Student: The target is a bacterial cysteine-rich CPCC domain-containing protein, with this sequence: MYPCQCCGYLTLGENTRDTYEICDVCFWEDDVVQNYDPNFSGGANDPSLNDAKNNYIKYKVADKKNKKFVRNPYSHEIPKK

The starting antibody Fv is: VH: EVKLLESGPGLVAPSESLSITCTISGFSFTDFGVSWIRQPPGKGLEWLGVIQILGDTHFNSLFKSRLSITRDNSKSQVFLEMDSLQTDDTAMYYCAKKGRFLPIAYWGQGTSVTVSS VL: EIVMTQSPKFMSTSIGDRVNITCKATQNVSNRVTWYQQKPGQSPQALIFLASERITGVPARFTGSGSGTDFTLTINNVKSEDLADYFCLQFRGYPYTFGSGTKLEIK

Folding the sequences together gives this model.
Amino acid sequence: MYPCQCCGYLTLGENTRDTYEICDVCFWEDDVVQNYDPNFSGGANDPSLNDAKNNYIKYKVADKKNKKFVRNPYSHEIPKK
Amino acid sequence: EVKLLESGPGLVAPSESLSITCTISGFSFTDFGVSWIRQPPGKGLEWLGVIQILGDTHFNSLFKSRLSITRDNSKSQVFLEMDSLQTDDTAMYYCAKKGRFLPIAYWGQGTSVTVSS
Amino acid sequence: EIVMTQSPKFMSTSIGDRVNITCKATQNVSNRVTWYQQKPGQSPQALIFLASERITGVPARFTGSGSGTDFTLTINNVKSEDLADYFCLQFRGYPYTFGSGTKLEIK
Repeated sequence: MYPCQCCGYLTLGENTRDTYEICDVCFWEDDVVQNYDPNFSGGANDPSLNDAKNNYIKYKVADKKNKKFVRNPYSHEIPKK
Repeated sequence: EVKLLESGPGLVAPSESLSITCTISGFSFTDFGVSWIRQPPGKGLEWLGVIQILGDTHFNSLFKSRLSITRDNSKSQVFLEMDSLQTDDTAMYYCAKKGRFLPIAYWGQGTSVTVSS
Repeated sequence: EIVMTQSPKFMSTSIGDRVNITCKATQNVSNRVTWYQQKPGQSPQALIFLASERITGVPARFTGSGSGTDFTLTINNVKSEDLADYFCLQFRGYPYTFGSGTKLEIK
């Protein structure tokens, strides 16, 4: 499992980033351009990565319009210290 | 409007190579991936592979040894190469562009390829 | 690789009927399923994304349901223009895989 760049939970199945997988917890789509340039908006995700991280803190979702798709992380998705 | 147009050879002899060009025009997101899909006559859809904006590729394992997908972002073109064609490679070949939450969203009209001697 | 088992292969129905087309995945794909319609002589077009979300302009009589491994496309009140082949696609992971397709015919 690979960590989502937005929420940090281990929700991505590929061993590398930038796969365009969609995180089940925050619904961030793993876009190579937005992961590389965290202020770039309008890629696979409307918000930039930095904006999506703030949205996750506030609303528990990368983009508010996708709230209905998200879930809480499972225990195995939480990174260990 | 995003448009995709496939251009290929039409007829290919057995054991020869196939080269198809996908030209993308209109409003386009150069940061999205392009997939190739084929459909043998009267049959279902087969996903062949994808190329992402930085050129990384993923292939259907059944075709991996004889496929190549490349892109030229300056020309808005993606290229499919397939080696060692056989008669069962006869199909309609499509390119398709990714959309949001839609890995295969905008389809070209397809180009017909017949493998025959 | 994730296999999508689609059924039925063929269906003959009457205008006004309700039709169910199913896809079963060999492993959990969450909601990463798209349904396509391919009318005769045309390229496929997306109807439903993320298992249940209608593409803008798709009539409300098309509904998608399911999550995990079992997915259904329902066509309520079938109309003559619904004559087409229908396909599911999973995109949880590579390689992406299509169901084998369903040919819908109108009596």

Tutor: Every structure and binding outcome here comes from computation rather than experiment.

Student: Numbering sequentially along each chain, the first step is light E53W. I suggest it impairs recognition of the target. True?

Tutor: True, predicted recognition is severely impaired. Light Glu53, in CDR-L2, forms a salt bridge with target Lys68 and rests against Phe69. With tryptophan, no reliable pose emerges. The bulky ring cannot pair with the lysine's charge, which may explain the loss. The starting design remains our reference.

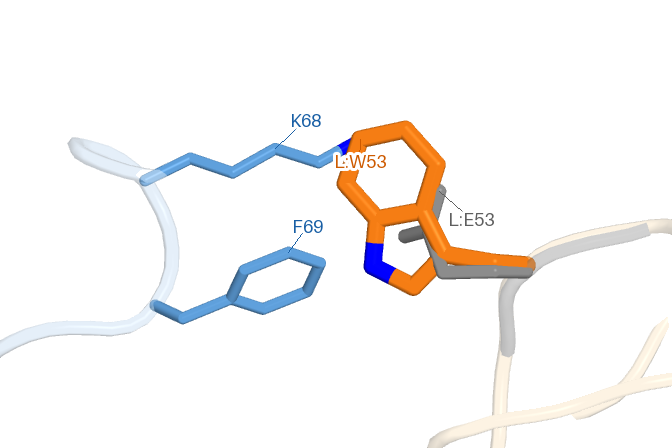
Light E53W is overlaid on the earlier pose near target Lys68 and Phe69, with the old side chain gray, the new one orange and target residues blue. Dashes in these pictures mark polar contacts in a single prediction; only those that persist from model to model count as bonds in the text.

Student: Say we engineer heavy P103G into the binder. Gain, loss, or no real change?

Tutor: A predicted loss. Neither residue at this CDR-H3 position holds a steady target contact, yet the pose shifts. Heavy Lys98 leaves target Tyr20 and heavy Arg100 loses its hydrogen bond to the Gly43 backbone, while CDR-H2 finds new contacts. Proline probably braces the loop in a way flexible glycine cannot.

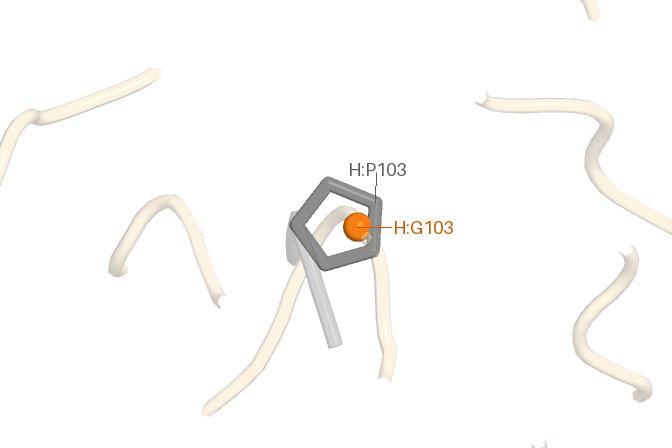
Heavy P103G is shown with the old binder laid onto the new pose, and no target residue close enough to draw.

Student: Rank heavy D56S+A105K against the reference. Which binds more strongly?

Tutor: The variant is predicted to, and becomes the reference. Heavy Asp56, in CDR-H2, only grazes target Asp18, whereas serine sits against it and forms a hydrogen bond. Heavy position 105, in CDR-H3, has no steady contact before or after. Elsewhere, heavy Thr30 gains packing with target Gly43, and heavy Phe32 with Tyr20. Replacing an acid beside another acid with a hydroxyl makes chemical sense, but the mutations arrive together, so neither gets sole credit.

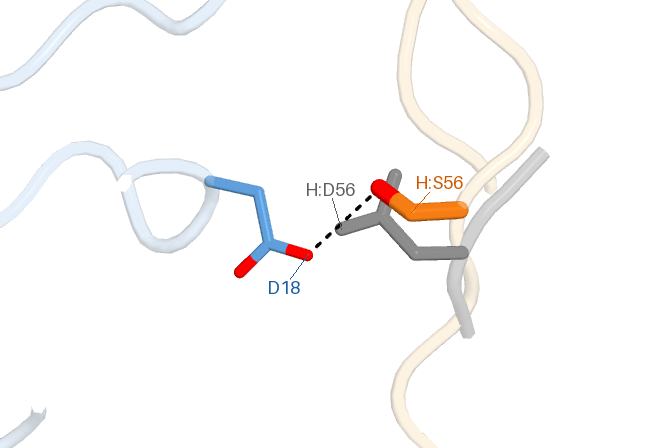
Heavy D56S is shown beside target Asp18.

Student: Light Y94T would impair recognition. Is that so?

Tutor: No, predicted recognition improves, and the mutation is carried forward. Light Tyr94, in CDR-L3, lies against target Thr19 and hydrogen-bonds to its backbone. Threonine gives that up and merely brushes Glu14. The contacts don't explain the gain.

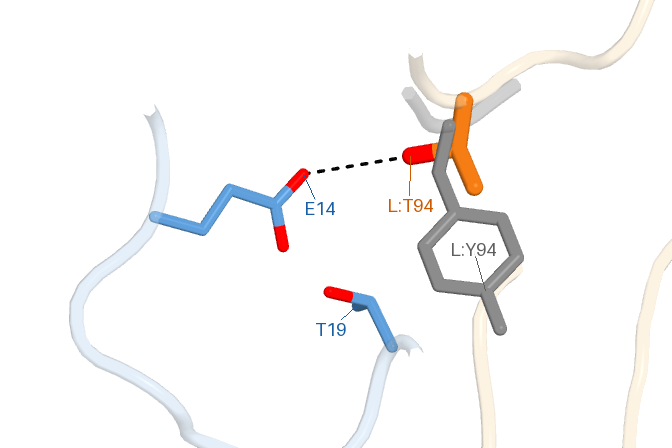
Light Y94T is shown with target Glu14 and Thr19.

Student: Suppose we introduce light F91K. What happens to binding?

Tutor: A large predicted loss. Light Phe91, also in CDR-L3, hardly reaches target Ile22, and lysine makes no steady contact. So small a contact change suggests an indirect cause, perhaps that the ring supports the surrounding loops.

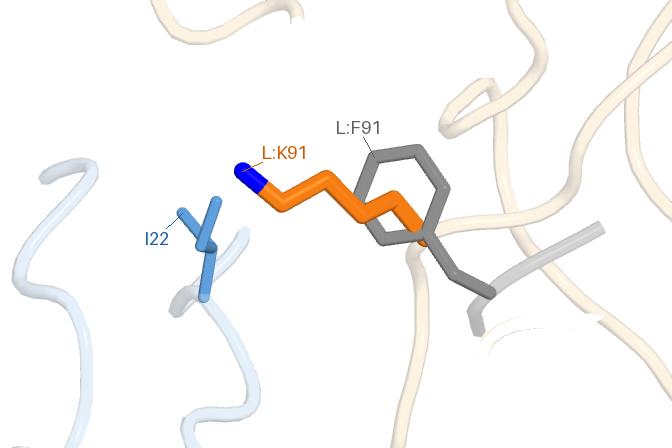
Light F91K is shown near target Ile22.

Student: Which binds better, light R32Y or the reference?

Tutor: The reference, by a wide predicted margin. Light Arg32, in CDR-L1, packs against target Ile22, hydrogen-bonds to its backbone and forms a salt bridge with Asp24. The tyrosine variant has no dependable pose. Arginine's combination of reach, hydrogen-bond donors and positive charge seems hard to replace.

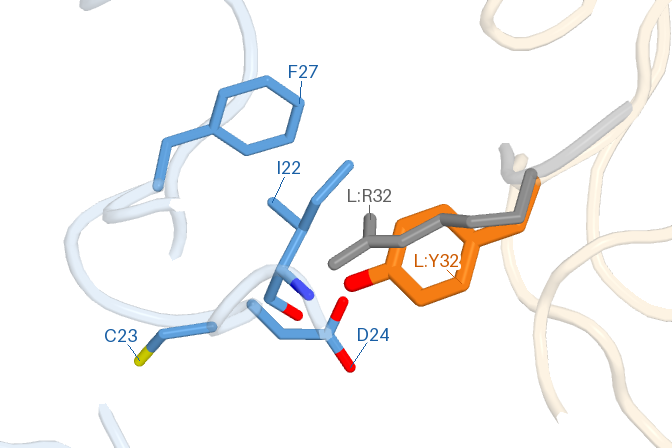
Light R32Y is overlaid on the earlier pose with target Ile22, Cys23, Asp24 and Phe27.

Student: Heavy F101Q would weaken recognition. True?

Tutor: Not true; predicted recognition improves, giving a new reference. Heavy Phe101, in CDR-H3, packs against target Ile22, Phe27 and Glu29, and its backbone hydrogen-bonds to Glu29. Glutamine keeps that bond and the Ile22 contact, gives up the other packing, and adds hydrogen bonds to Glu29 and the Ala44 backbone. Its amide probably suits these polar groups better than a ring does.

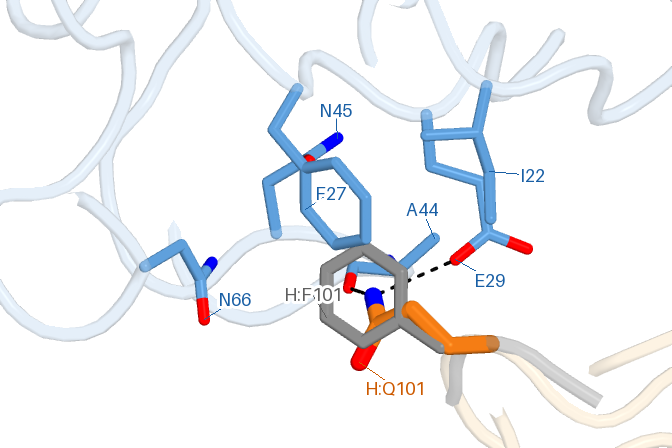
Heavy F101Q is shown among target Ile22, Phe27, Glu29, Ala44, Asn45 and Asn66.

Student: Say we put in light R92M. Gain, loss, or neither?

Tutor: A computed loss. Light Arg92, in CDR-L3, shares target Asp24 with light Arg32, forming its own salt bridge. Methionine is long but uncharged and makes no lasting contact, so the charge is probably what counts.

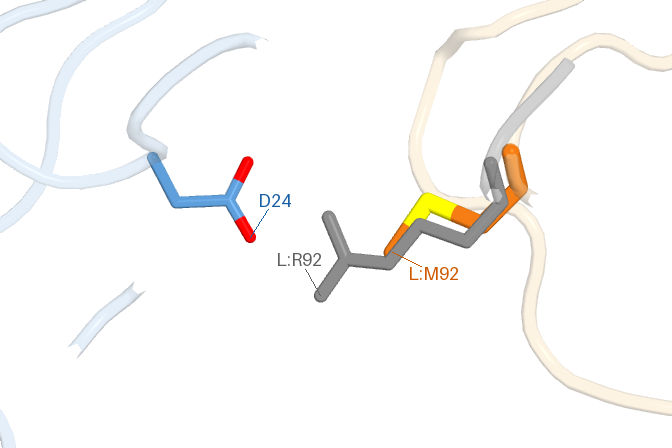
Light R92M is shown near target Asp24.

Student: How does heavy G99E rank against the reference?

Tutor: They look equivalent in the predictions, so the reference stays. Heavy Gly99, in CDR-H3, skims target Glu29, and glutamate has no steady contact. Heavy Arg100 gains packing with target Asp46, while heavy Gln101 loses its bond to the Ala44 backbone. These changes may offset each other.

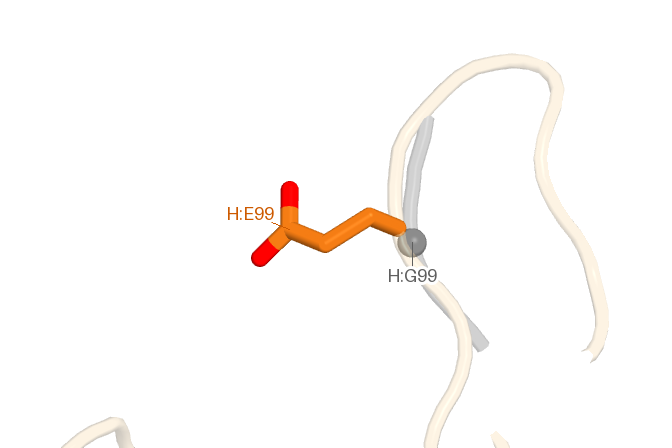
Heavy G99E is shown with no target residue close enough to draw.

Student: Light N31S would impair recognition. True?

Tutor: True, predicted recognition declines. Light Asn31, in CDR-L1, only brushes target Phe69, and so does serine. The contacts offer no explanation.

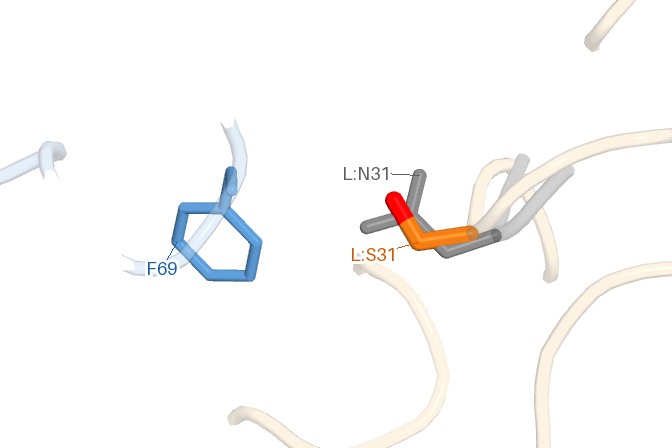
Light N31S is shown near target Phe69.

Student: Say we engineer both heavy T30S and light F91R. Gain, loss, or no real change?

Tutor: A large predicted loss. Heavy position 30, in CDR-H1, loses its packing against target Gly43. Light Arg91 trades a faint Ile22 contact for a salt bridge with target Glu29, but the pose shifts. Despite new contacts elsewhere, heavy Phe32 comes away from target Tyr20, Gly43 and Ala44. We cannot divide the blame, though the earlier light F91K result hints that replacing this ring with a positive charge is costly.

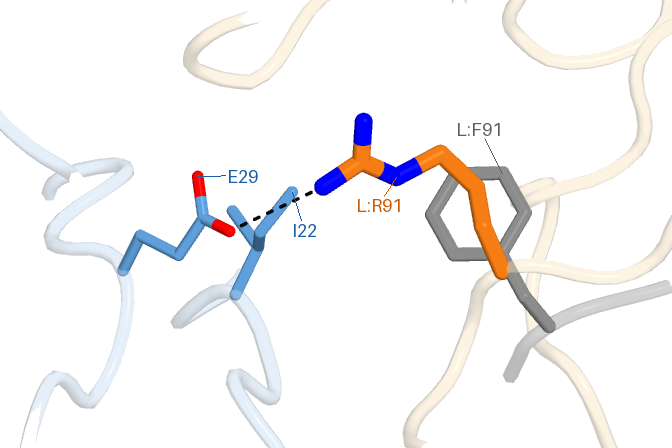
Light F91R is shown with target Ile22 and Glu29.

Student: Rank light L50K against the reference.

Tutor: The reference is predicted to bind far more strongly. Light Leu50, in CDR-L2, nestles against target Phe27 and Phe69. Lysine leaves both and just grazes Asp24. The pose moves, and heavy Thr30 and Phe32 lose packing too. That aromatic patch appears to need a nonpolar partner.

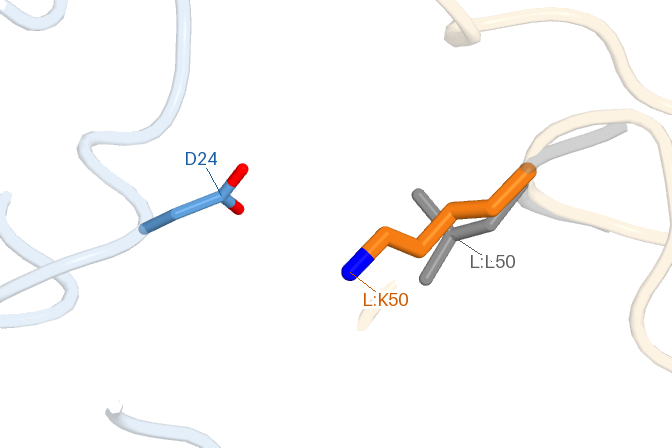
Light L50K is shown near target Asp24, with the old binder laid onto the new pose.

Student: Light R32Y comes up again, now with heavy Gln101 in place. It would impair recognition. True?

Tutor: True, and the predicted drop is again large. This time there is a pose to inspect. Tyrosine packs against target Ile22 and Phe27 and hydrogen-bonds to Asp24, but arginine's salt bridge and its bond to the Ile22 backbone are gone. Heavy Arg100 also ends up near the like charge of target Lys65. A neutral hydrogen bond and extra packing seem a poor substitute.

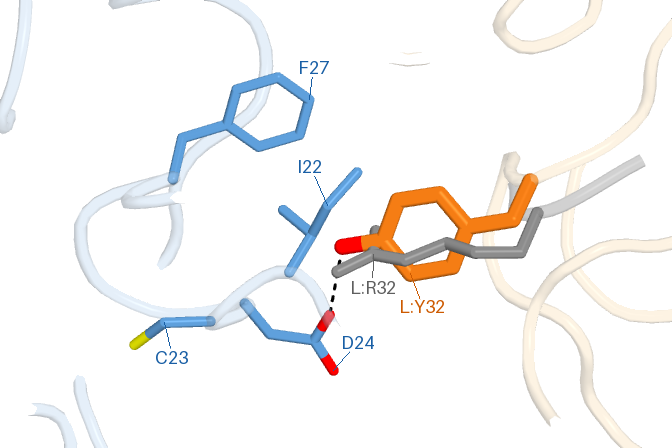
Light R32Y is shown with target Ile22, Cys23, Asp24 and Phe27.

Student: Suppose we combine heavy K98D+light R32F. How does binding respond?

Tutor: With a large predicted loss, and no trustworthy pose. Heavy Lys98, in CDR-H3, lies against target Tyr20 and forms a salt bridge with Glu29, which aspartate would be expected to repel. Phenylalanine at light position 32 can neither pair with target Asp24 nor donate a hydrogen bond to the Ile22 backbone. Either mutation could be responsible, or both.

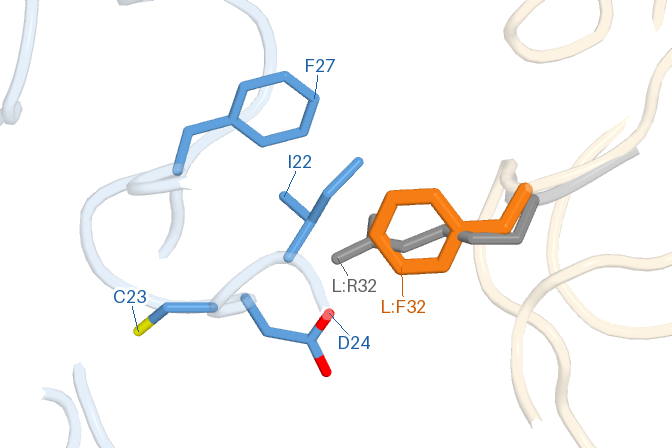
Light R32F is overlaid on the earlier pose with target Ile22, Cys23, Asp24 and Phe27.

Student: Which binds more strongly, light N31F or the reference?

Tutor: The reference is predicted to. Phenylalanine turns asparagine's faint touch on target Phe69 into real packing, but heavy Gln52 and His58 lose their hydrogen bonds to target Asp18. Since both a smaller and a larger residue do worse, asparagine may help shape its loop, though the contacts don't establish that.

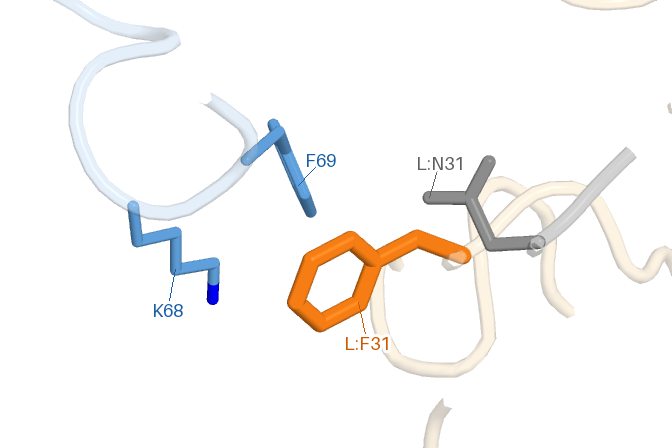
Light N31F is shown with target Lys68 and Phe69.

Student: Light L50D would impair recognition. True?

Tutor: True, predicted recognition falls sharply, and no convincing pose remains. Aspartate replaces the leucine that covers target Phe27 and Phe69. Both charges now fare badly here, which points to a need for hydrophobic packing.

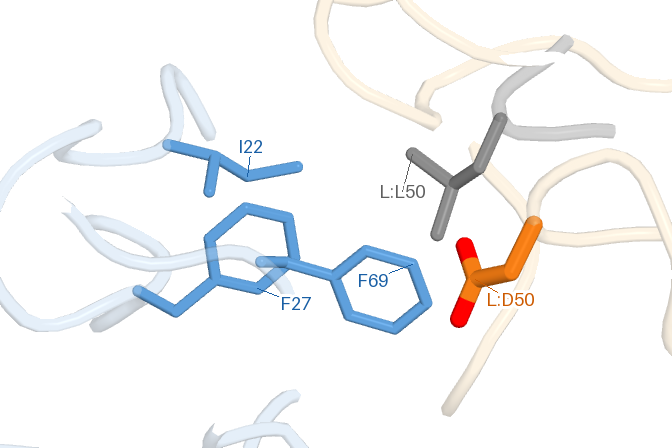
Light L50D is shown with target Ile22, Phe27 and Phe69.

Student: Which design comes out best overall?

Tutor: The one carrying heavy D56S+F101Q+A105K and light Y94T. It is predicted to bind far better than the start, with a confidently modelled interface. Its sequence is: VH: EVKLLESGPGLVAPSESLSITCTISGFSFTDFGVSWIRQPPGKGLEWLGVIQILGSTHFNSLFKSRLSITRDNSKSQVFLEMDSLQTDDTAMYYCAKKGRQLPIKYWGQGTSVTVSS VL: EIVMTQSPKFMSTSIGDRVNITCKATQNVSNRVTWYQQKPGQSPQALIFLASERITGVPARFTGSGSGTDFTLTINNVKSEDLADYFCLQFRGTPYTFGSGTKLEIK

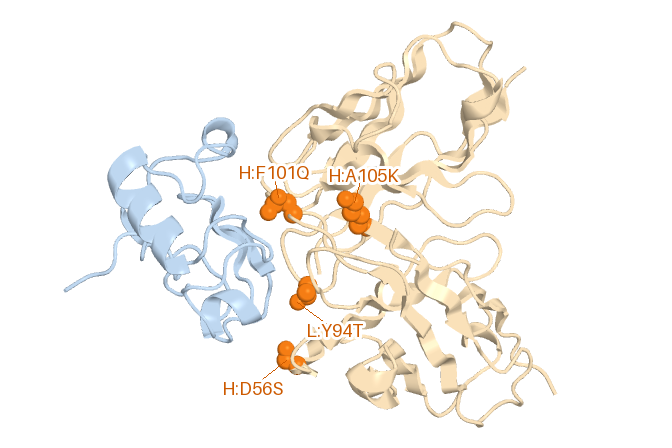
The whole final complex is shown with the target pale blue, the binder pale orange and side chains that differ from the start as orange spheres.

Student: So what does this target want from a binder?

Tutor: The predictions favor charges matched to the target's own. Light Arg32 and Arg92 pair with target Asp24, heavy Lys98 with Glu29, heavy Arg100 with Asp46, and light Glu53 with Lys68. They also favor neutral hydrogen-bonding side chains: heavy Gln101 toward target Glu29 and the Ala44 backbone, and heavy Gln52, Ser56 and His58 around Asp18.

Nonpolar packing completes the modelled interface, with light Leu50 on target Phe27 and Phe69, heavy Leu54 on Val32, heavy Phe32 on Tyr20, Gly43 and Ala44, and heavy Thr30 on Gly43. Threonine is preferred to tyrosine at light position 94, for unclear reasons.

The predictions argue against charges at light position 50, positive residues at light position 91, and trading the light chain's salt bridges for aromatic or nonpolar side chains. They also favor keeping heavy Pro103, light Asn31 and light Phe91, which make little or no target contact yet are costly to replace.